Computed trials of a minibinder for a phosphohistidine phosphatase

The target is a phosphohistidine phosphatase from Gemmatimonadetes.
Target sequence: MNLYLVRHGQAKSETLDPERPLTDVGVQTATRVARFLGKGEHVSVAEIRHSTKLRARQTAEIFSAEAGLRAPLLEMSGLEPMADVVANAAELSHVSHDLMIVGHLPHLSRLASLLVTGNADFDAFSFRECSVLHLRREEDGAREVWRVVWLLYPGLIGRL
Starting binder sequence: MVYFTDDDDNPYSVTLYNLEKNESYTVYLYYFSDGDIKYKEYDFTTTDSDGQSKTLQSEKDIFMIRIERRRQ

Backbone model:
Amino acid sequence: MNLYLVRHGQAKSETLDPERPLTDVGVQTATRVARFLGKGEHVSVAEIRHSTKLRARQTAEIFSAEAGLRAPLLEMSGLEPMADVVANAAELSHVSHDLMIVGHLPHLSRLASLLVTGNADFDAFSFRECSVLHLRREEDGAREVWRVVWLLYPGLIGRL
Amino acid sequence: MVYFTDDDDNPYSVTLYNLEKNESYTVYLYYFSDGDIKYKEYDFTTTDSDGQSKTLQSEKDIFMIRIERRRQ
Repeated sequence: MNLYLVRHGQAKSETLDPERPLTDVGVQTATRVARFLGKGEHVSVAEIRHSTKLRARQTAEIFSAEAGLRAPLLEMSGLEPMADVVANAAELSHVSHDLMIVGHLPHLSRLASLLVTGNADFDAFSFRECSVLHLRREEDGAREVWRVVWLLYPGLIGRL
Repeated sequence: MVYFTDDDDNPYSVTLYNLEKNESYTVYLYYFSDGDIKYKEYDFTTTDSDGQSKTLQSEKDIFMIRIERRRQ
């Protein structure tokens, strides 16, 4: 089972716009990443989940369109920055289809650390805006483990 | 299980932690050069020791890291 964890693109400050939509840079970066995933990585998912925040929805929409994912988008509660990672990790253990989740820090970092290391506070992963972490749940003898396949850091590189 | 952290002070380097023993890895470090996407490939095999780590370098800012295990 392949899991893709996506941090939303760069968003406007709340002071500038209370809805915090993506900035022009955020849209541009999300578009570049999505096109890379569609052409270079051949990413395929059966479902795209995103938080209720506008910036997460806009990022999910761009990824769906520009990577040609052709998967239903599901807006979900429980993906907010401070959401319960233990509950989400437990639910993910029952998901058998490939999945993309568009969300926020610190939730994404804590969720990824919990899945890979067993400790949400390990701080194993750093996410930039539009970062994508590919994890795969694999059988390892009598147990299942989460392995890192790749991590993409477009925010840092997008400033070049 | 294999994990890694980025180093904001050194975007040219990645350290892989907790590598599986007696495993053959291929790791790709992706970077931009003259507007093109390129990568540097590292092939290595771990020893029969627990807790192994490996530090890999690029001459350009790394924007993506891919980890593959070669099956026996």
No laboratory measurement stands behind what follows; the structures and the binding outcomes alike are computed predictions.

1. How does the variant with lysine in place of Phe32 and glycine in place of Asp61 stack up against the parent, the best design so far, on binding?
Prediction: Roughly level, so the parent stays as it is. In the parent, the binder's Phe32, in strand 3, packs against the target's Ile157, while Asp61, in a loop, has no steady contact. Lys32 instead packs on the target's Leu160 and its side chain hydrogen-bonds to that residue's backbone; Gly61 only grazes Leu156. The new contacts may simply offset the lost one.

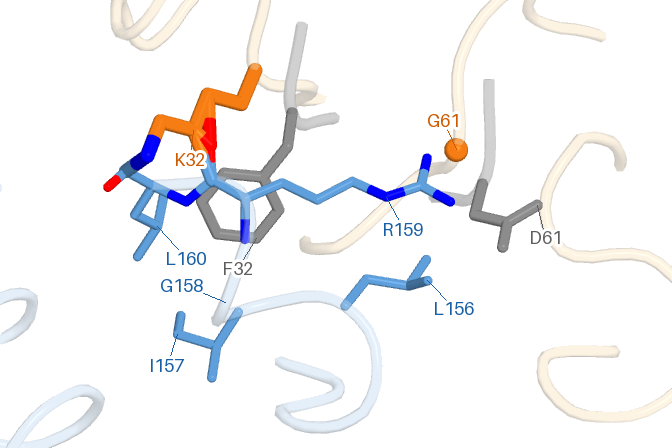
Lysine in place of Phe32 and glycine in place of Asp61, near target residues Ile157 and Leu160, with the old side chains gray, the new ones orange and the target blue. Here and below, any dashes link polar atoms that lie close in one sampled model; the description keeps to bonds found in a majority of the models.

2. Is the double swap of tyrosine in place of Phe63 and glutamate in place of Ile65 an upgrade?
Prediction: No, a steep downgrade, and the parent stands. Both residues sit in the binder's strand 6, where their backbones pair with the target's Tyr153 and Leu151. Phe63 also packs on Phe36 and Ile157, and Ile65 on Tyr153. The model finds no trustworthy pose for the variant. Glutamate's charge probably suits a packing position poorly, but the two swaps are not separated.

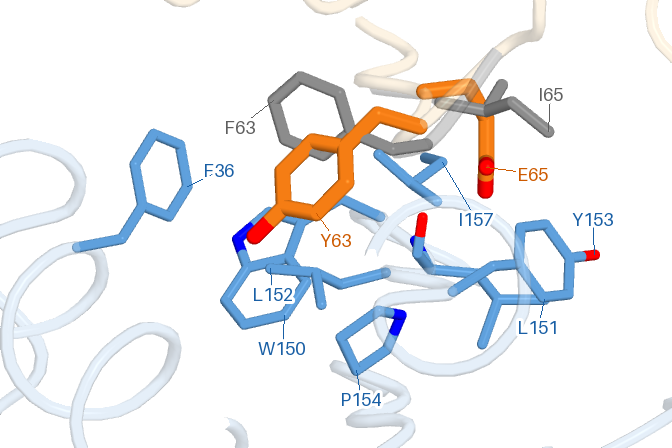
Tyrosine in place of Phe63 and glutamate in place of Ile65, laid onto the parent's pose, near target residues Phe36, Leu151, Tyr153 and Ile157.

3. We would like to know, if possible, whether the variant with leucine in place of Ile65 and valine in place of Ile67 should be considered a downgrade from the parent.
Prediction: No, an upgrade, and both swaps carry forward. These strand 6 residues keep their backbone hydrogen bonds, Leu65 with the target's Leu151 and Val67 with Val149. The packing of Ile65 on Tyr153 disappears, so the listed contacts do not explain the gain, which belongs to the pair.

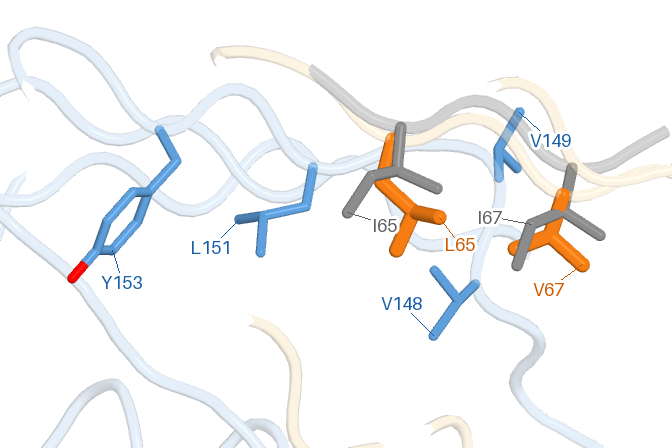
Leucine in place of Ile65 and valine in place of Ile67, near target residues Val149, Leu151 and Tyr153.

4. Would you be so kind as to tell me whether the variant with methionine in place of Val2 and aspartate in place of Asn18 binds the target more tightly or more loosely than the parent does?
Prediction: Much more loosely, so neither swap is kept. Val2, in strand 1, has no steady contact in the parent, and Met2 merely brushes the target's Val116, Phe125 and Val148. Asn18, in a loop, loses a faint touch on Thr117 when it becomes aspartate. Such small changes do not account for so large a fall.

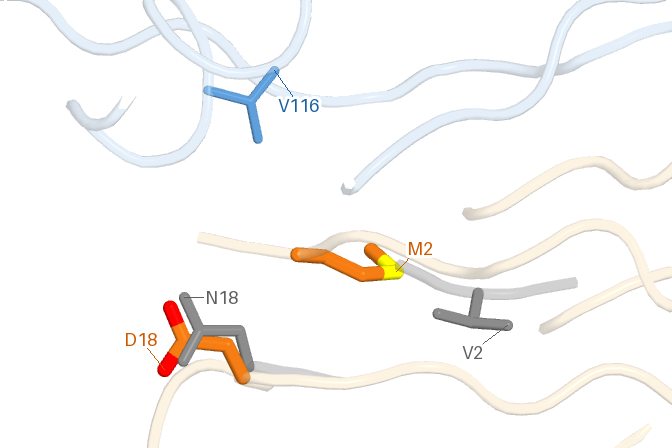
Methionine in place of Val2 and aspartate in place of Asn18, with the old binder laid onto the new pose, near target residue Val116.

5. Could serine in place of Ile37, together with leucine in place of Met64, give the binder a tighter hold on the target?
Prediction: No, a far looser hold, and the parent is unchanged. Ile37, in strand 4, packs on the target's Phe36. Met64, in strand 6, packs on Phe36, Glu41, Trp150 and Leu152. No reliable pose emerges for the variant. Small, polar serine likely offers Phe36 less greasy surface, though the share of each swap is unknown.

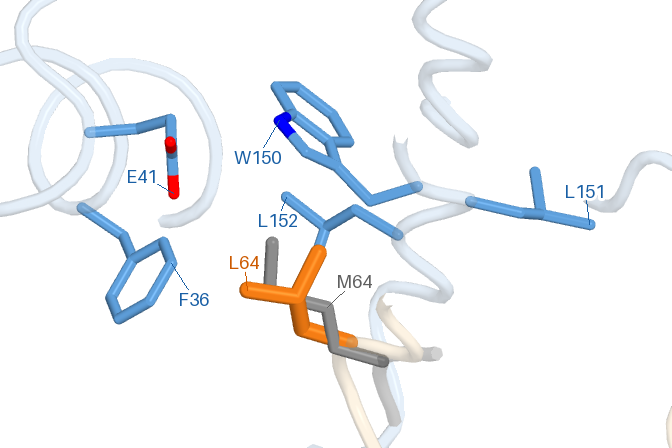
Leucine in place of Met64, near target residues Phe36, Glu41, Trp150 and Leu152.

6. How does the variant with glutamate in place of Arg69 stack up against the parent on binding?
Prediction: Far behind it, so Arg69 stays. This strand 6 arginine forms a salt bridge with the target's Glu138 and packs on Arg147, despite sharing that residue's positive charge. The variant yields no dependable pose. The likely trouble is that glutamate sets a negative charge facing the negative Glu138.

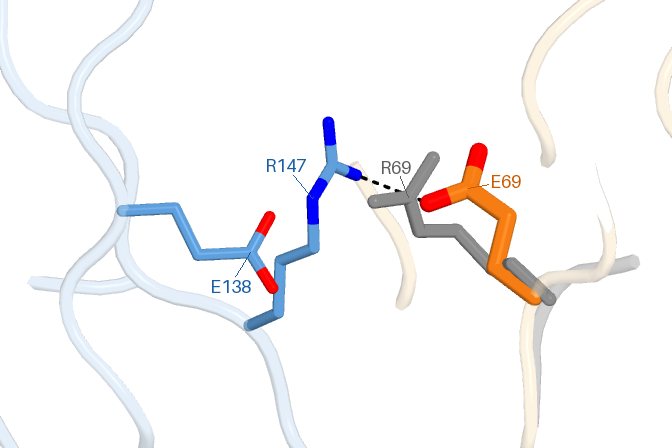
Glutamate in place of Arg69, near target residues Glu138 and Arg147.

7. Is lysine in place of Phe4 an upgrade?
Prediction: Yes, an upgrade, and Lys4 joins the parent. In strand 1, Phe4 packs on the target's Leu151 and Tyr153. Lys4 packs on Asp123 and Ala124 instead and forms a salt bridge with Asp123, a natural match of opposite charges that may underlie the gain. Nearby, the binder's Val2 now packs on Val116, Phe122 and Phe125, while Ile37 and Phe63 lose their packing on Phe36.

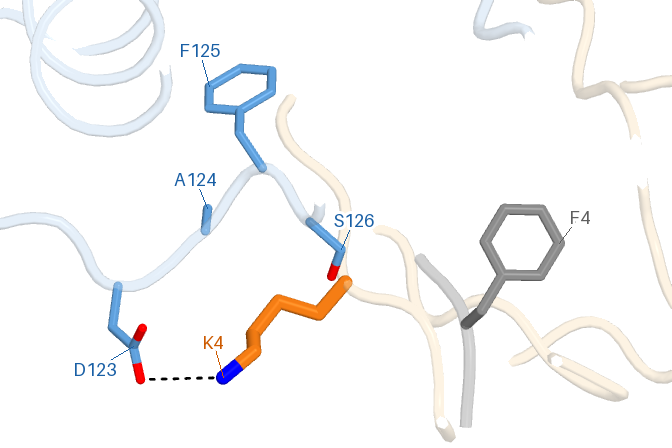
Lysine in place of Phe4, with the old binder laid onto the new pose, near target residues Asp123 and Ala124.

8. We would like to know, if possible, whether the variant with phenylalanine in place of Tyr3 should be considered a downgrade from the parent.
Prediction: Yes, a severe downgrade, and Tyr3 is retained. This strand 1 tyrosine packs on the target's Phe125, Ser126, Leu133 and Leu151, pairs by backbone with Phe125, and reaches Ser126's backbone with a side-chain hydrogen bond. Phe3 keeps most of the packing but loses both hydrogen bonds, and the binder's Thr5 lets go of Ser126. Phenylalanine lacks tyrosine's hydroxyl, which probably matters here.

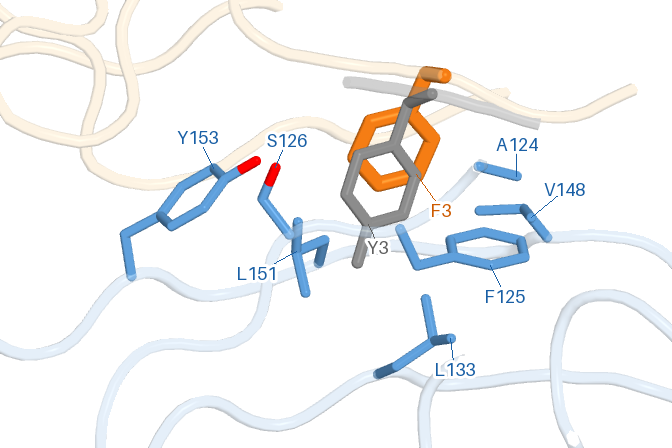
Phenylalanine in place of Tyr3, near target residues Phe125, Ser126, Leu133 and Leu151.

9. Would you be so kind as to tell me whether the variant with isoleucine in place of Tyr3 binds the target more tightly or more loosely than the parent does?
Prediction: More loosely, so the parent keeps its tyrosine. Ile3 packs on the target's Phe125 and Leu151 but gives up Ser126 and Leu133, and its backbone pairs with Ala124 rather than Phe125. The binder's Met1 and Val2 also lose packing. Isoleucine has neither the ring nor the hydroxyl of tyrosine, a likely handicap that new contacts from Lys4, Phe32 and Ile37 do not make good.

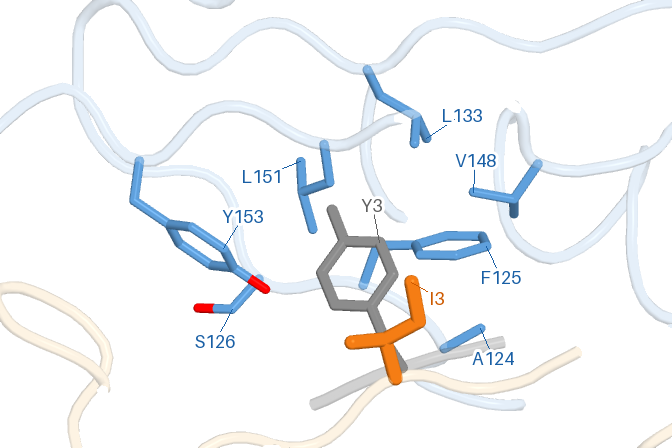
Isoleucine in place of Tyr3, near target residues Ala124, Phe125, Ser126 and Leu151.

10. Could tyrosine in place of Met64, together with tryptophan in place of Arg69, give the binder a tighter hold on the target?
Prediction: No, a much looser hold, and neither swap is adopted. Both positions lie in strand 6: Met64 packs on the target's Phe36, Glu41, Trp150 and Leu152, and Arg69 packs on Arg147. The variant has no pose worth trusting. Two bulky aromatic side chains may crowd this surface, but the pair leaves open which one does the harm.

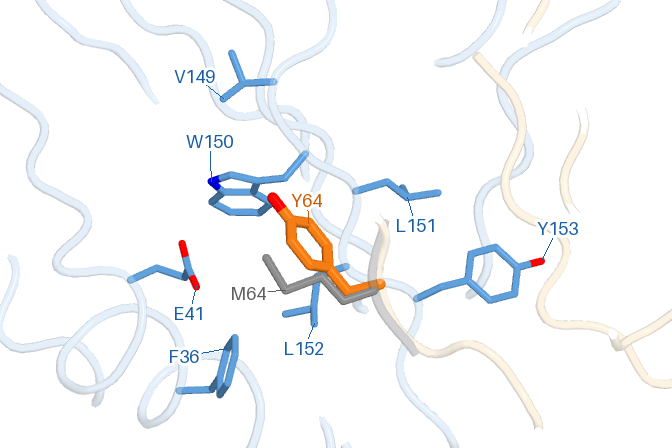
Tyrosine in place of Met64, laid onto the parent's pose, near target residues Phe36, Glu41, Trp150 and Leu152.

11. How does the variant with isoleucine in place of Tyr3 and glutamate in place of Asp8 stack up against the parent on binding?
Prediction: Far behind it, and the parent remains. Ile3 again pairs with the target's Ala124 and now packs only on Phe125. In the loop, the backbone hydrogen bond of residue 8 moves from Tyr153 to Arg128. Ile3 alone is already predicted to weaken binding, so it probably contributes; what Glu8 adds is unclear.

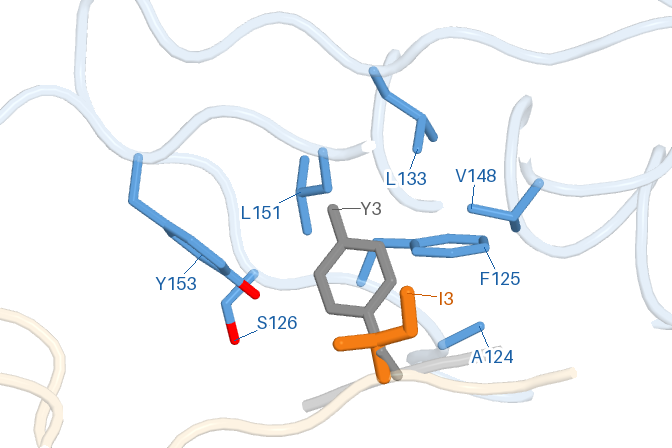
Isoleucine in place of Tyr3, near target residues Ala124, Phe125, Ser126 and Leu151.

12. Is arginine in place of Tyr3 an upgrade?
Prediction: No, a drastic downgrade, and Tyr3 holds its place. Arg3 forms a salt bridge with the target's Asp123 and a side-chain hydrogen bond to its backbone, but every contact Tyr3 makes is gone. Lys4 also ends up near the like-charged Arg128. One salt bridge seems a poor trade for tyrosine's packing on Phe125, Leu133 and Leu151.

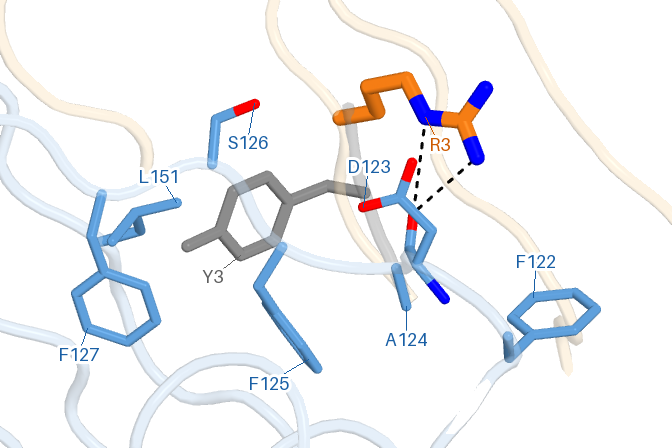
Arginine in place of Tyr3, near target residues Asp123, Phe125, Ser126 and Leu151.

13. We would like to know, if possible, whether the variant with alanine in place of Val2 and isoleucine in place of Thr5 should be considered a downgrade from the parent.
Prediction: No, an upgrade, and both strand 1 swaps are carried forward. Ala2 still packs on the target's Phe122 and Phe125 but leaves Val116 and Ala124. Ile5 keeps its backbone hydrogen bond to Ser126 and its packing on Ser126 and Tyr153, losing only a further hydrogen bond to Ser126. The binder's Asp7 gains a salt bridge with Arg128. Greasy isoleucine may suit Tyr153, but the pair shares the credit.

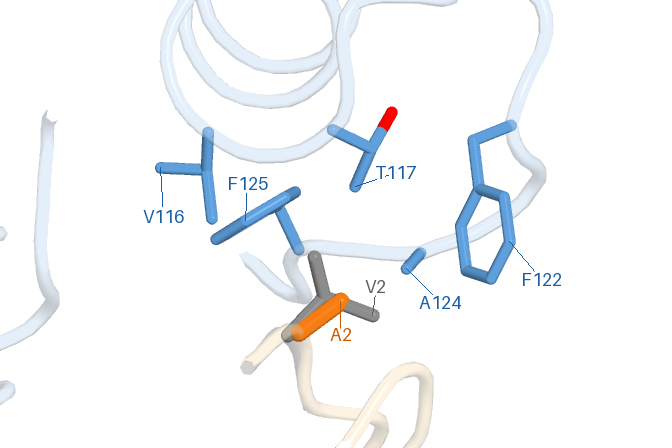
Alanine in place of Val2, near target residues Val116, Phe122, Ala124 and Phe125.

14. Would you be so kind as to tell me whether the variant with valine in place of Leu65 binds the target more tightly or more loosely than the parent does?
Prediction: Far more loosely, so Leu65 stays. Val65 keeps the strand 6 backbone hydrogen bond with the target's Leu151 but loses the packing on it, probably because valine is shorter. Tyr3 suffers too, losing its side-chain hydrogen bond to Ser126's backbone and its packing on Ser126 and Leu133.

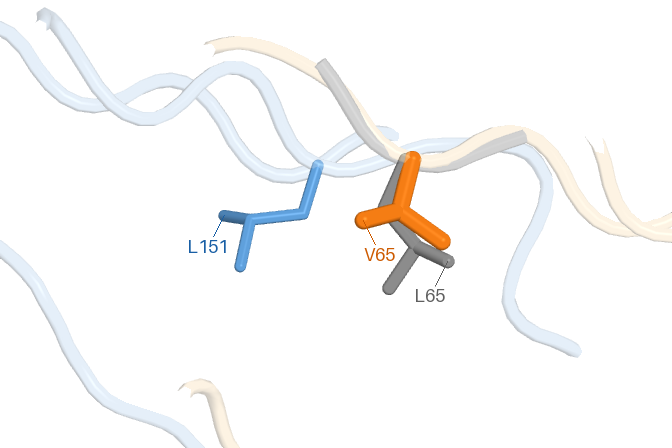
Valine in place of Leu65, near target residue Leu151.

15. Could leucine in place of Tyr17, together with tyrosine in place of Leu65, give the binder a tighter hold on the target?
Prediction: No, a far looser hold, and the parent is kept. Tyr17, in strand 2, packs on the target's Phe122, which Leu17 only skims. Tyr65 retains both the backbone hydrogen bond and the packing with Leu151. Elsewhere, Met1 leaves Val148, Ala2 leaves Phe125, and Tyr3 loses its backbone pairing with Phe125. Tyrosine's extra bulk at 65 may disturb the fit, but this pair cannot settle the cause.

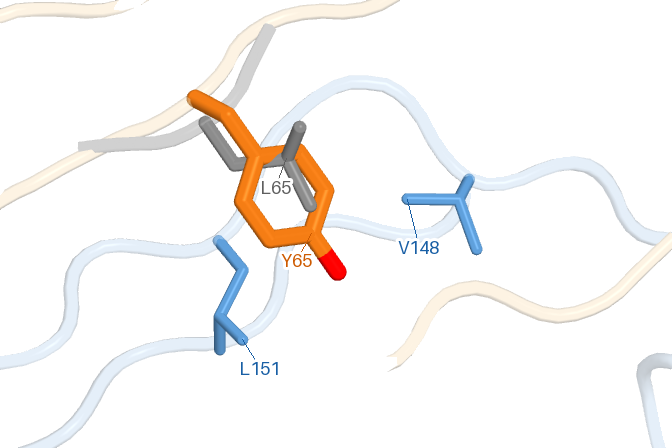
Tyrosine in place of Leu65, near target residues Val148 and Leu151.

16. How does the variant with glutamate in place of Asp8 and methionine in place of Tyr17 stack up against the parent on binding?
Prediction: Ahead of it, and both swaps enter the parent. Asp8 has no steady contact in the parent; Glu8 makes a backbone hydrogen bond to the target's Arg128. Met17 keeps the packing on Phe122 and adds Ala124, a plausible match for a greasy, flexible side chain. The binder's Pro11 gains Tyr153 and Asn18 gains Phe122, while Asp7 loses its contacts with Arg128 and Tyr153. The two swaps share the credit.

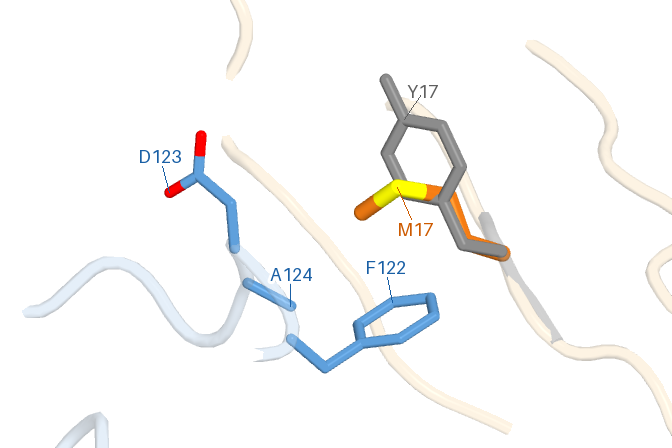
Methionine in place of Tyr17, near target residues Phe122, Asp123 and Ala124.

17. Is tyrosine in place of Leu65 an upgrade?
Prediction: No, a large downgrade, and Leu65 remains. Tyr65 again keeps its backbone hydrogen bond and packing with the target's Leu151, yet the whole pose shifts: Ala2 loses Phe122 and Phe125, and Tyr3 loses its backbone pairing with Phe125. Tyrosine's size is the likely culprit. Since this swap alone brings a large predicted loss, trial 15 says little about Leu17.

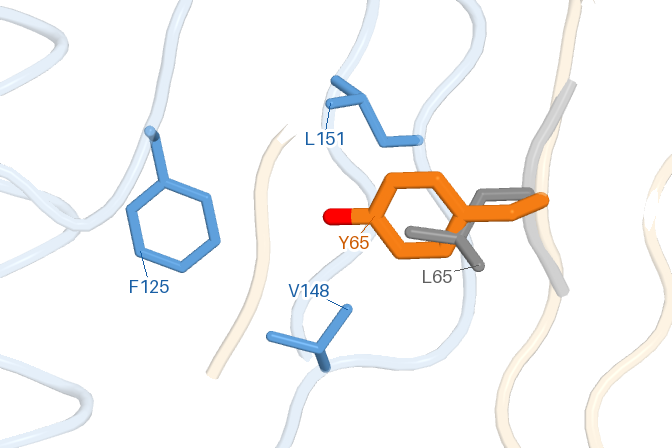
Tyrosine in place of Leu65, near target residues Phe125, Val148 and Leu151.

18. We would like to know, if possible, whether the variant with leucine in place of Arg69 should be considered a downgrade from the parent.
Prediction: No, essentially a lateral move, and the parent keeps its arginine. Leu69 gives up the salt bridge with the target's Glu138 but still packs on Arg147. The binder's Arg71 picks up a salt bridge with Asp140, which may help to compensate.

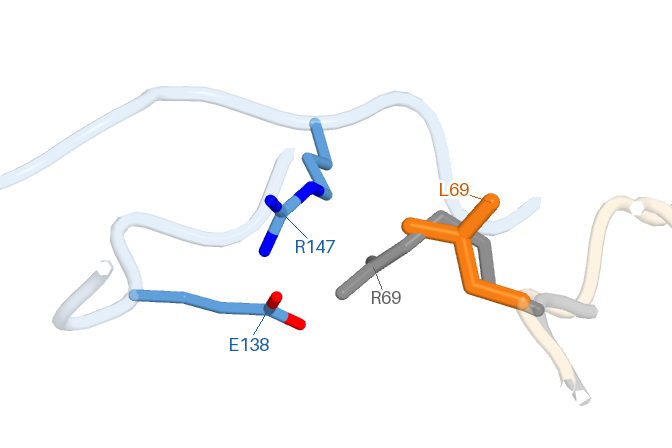
Leucine in place of Arg69, near target residues Glu138 and Arg147.

Which design comes out best overall? The one reached in trial 16, predicted to bind far better than the starting design. It carries Ala2, Lys4, Ile5, Glu8, Met17, Leu65 and Val67.
Final binder sequence: MAYKIDDEDNPYSVTLMNLEKNESYTVYLYYFSDGDIKYKEYDFTTTDSDGQSKTLQSEKDIFMLRVERRRQ

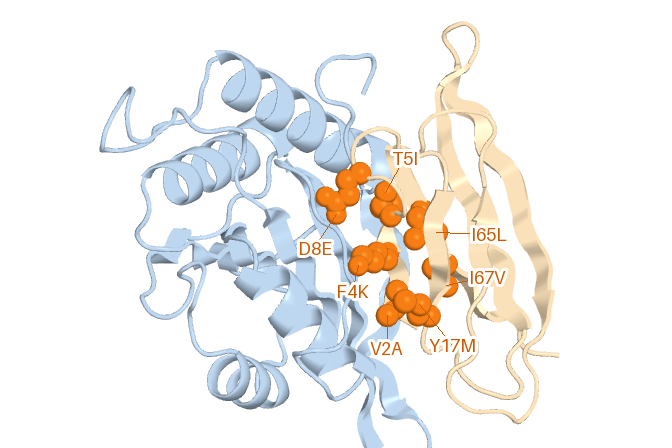
The whole final complex, with the target pale blue, the binder pale orange, and the side chains that differ from the start shown as orange spheres.

What does this target want from a binder? The predictions favor two strands carrying the interface. In strand 1, position 3 calls for tyrosine, which combines packing with a hydrogen-bonding hydroxyl; phenylalanine, isoleucine and arginine all lose ground. Position 4 suits a positive charge facing the target's Asp123. Alanine at 2 and isoleucine at 5 do well together, though neither is tested alone. In strand 6, position 65 favors leucine: valine and tyrosine each cost a great deal on their own. Position 69 accepts arginine or leucine, but a negative charge near Glu138 is best avoided. Met64 is worth keeping for its broad packing, although its replacements are tried only alongside other swaps. Methionine at 17, facing Phe122 and Ala124, looks promising, with credit shared with Glu8. Position 32 seems more forgiving, since lysine there, paired with Gly61, holds level.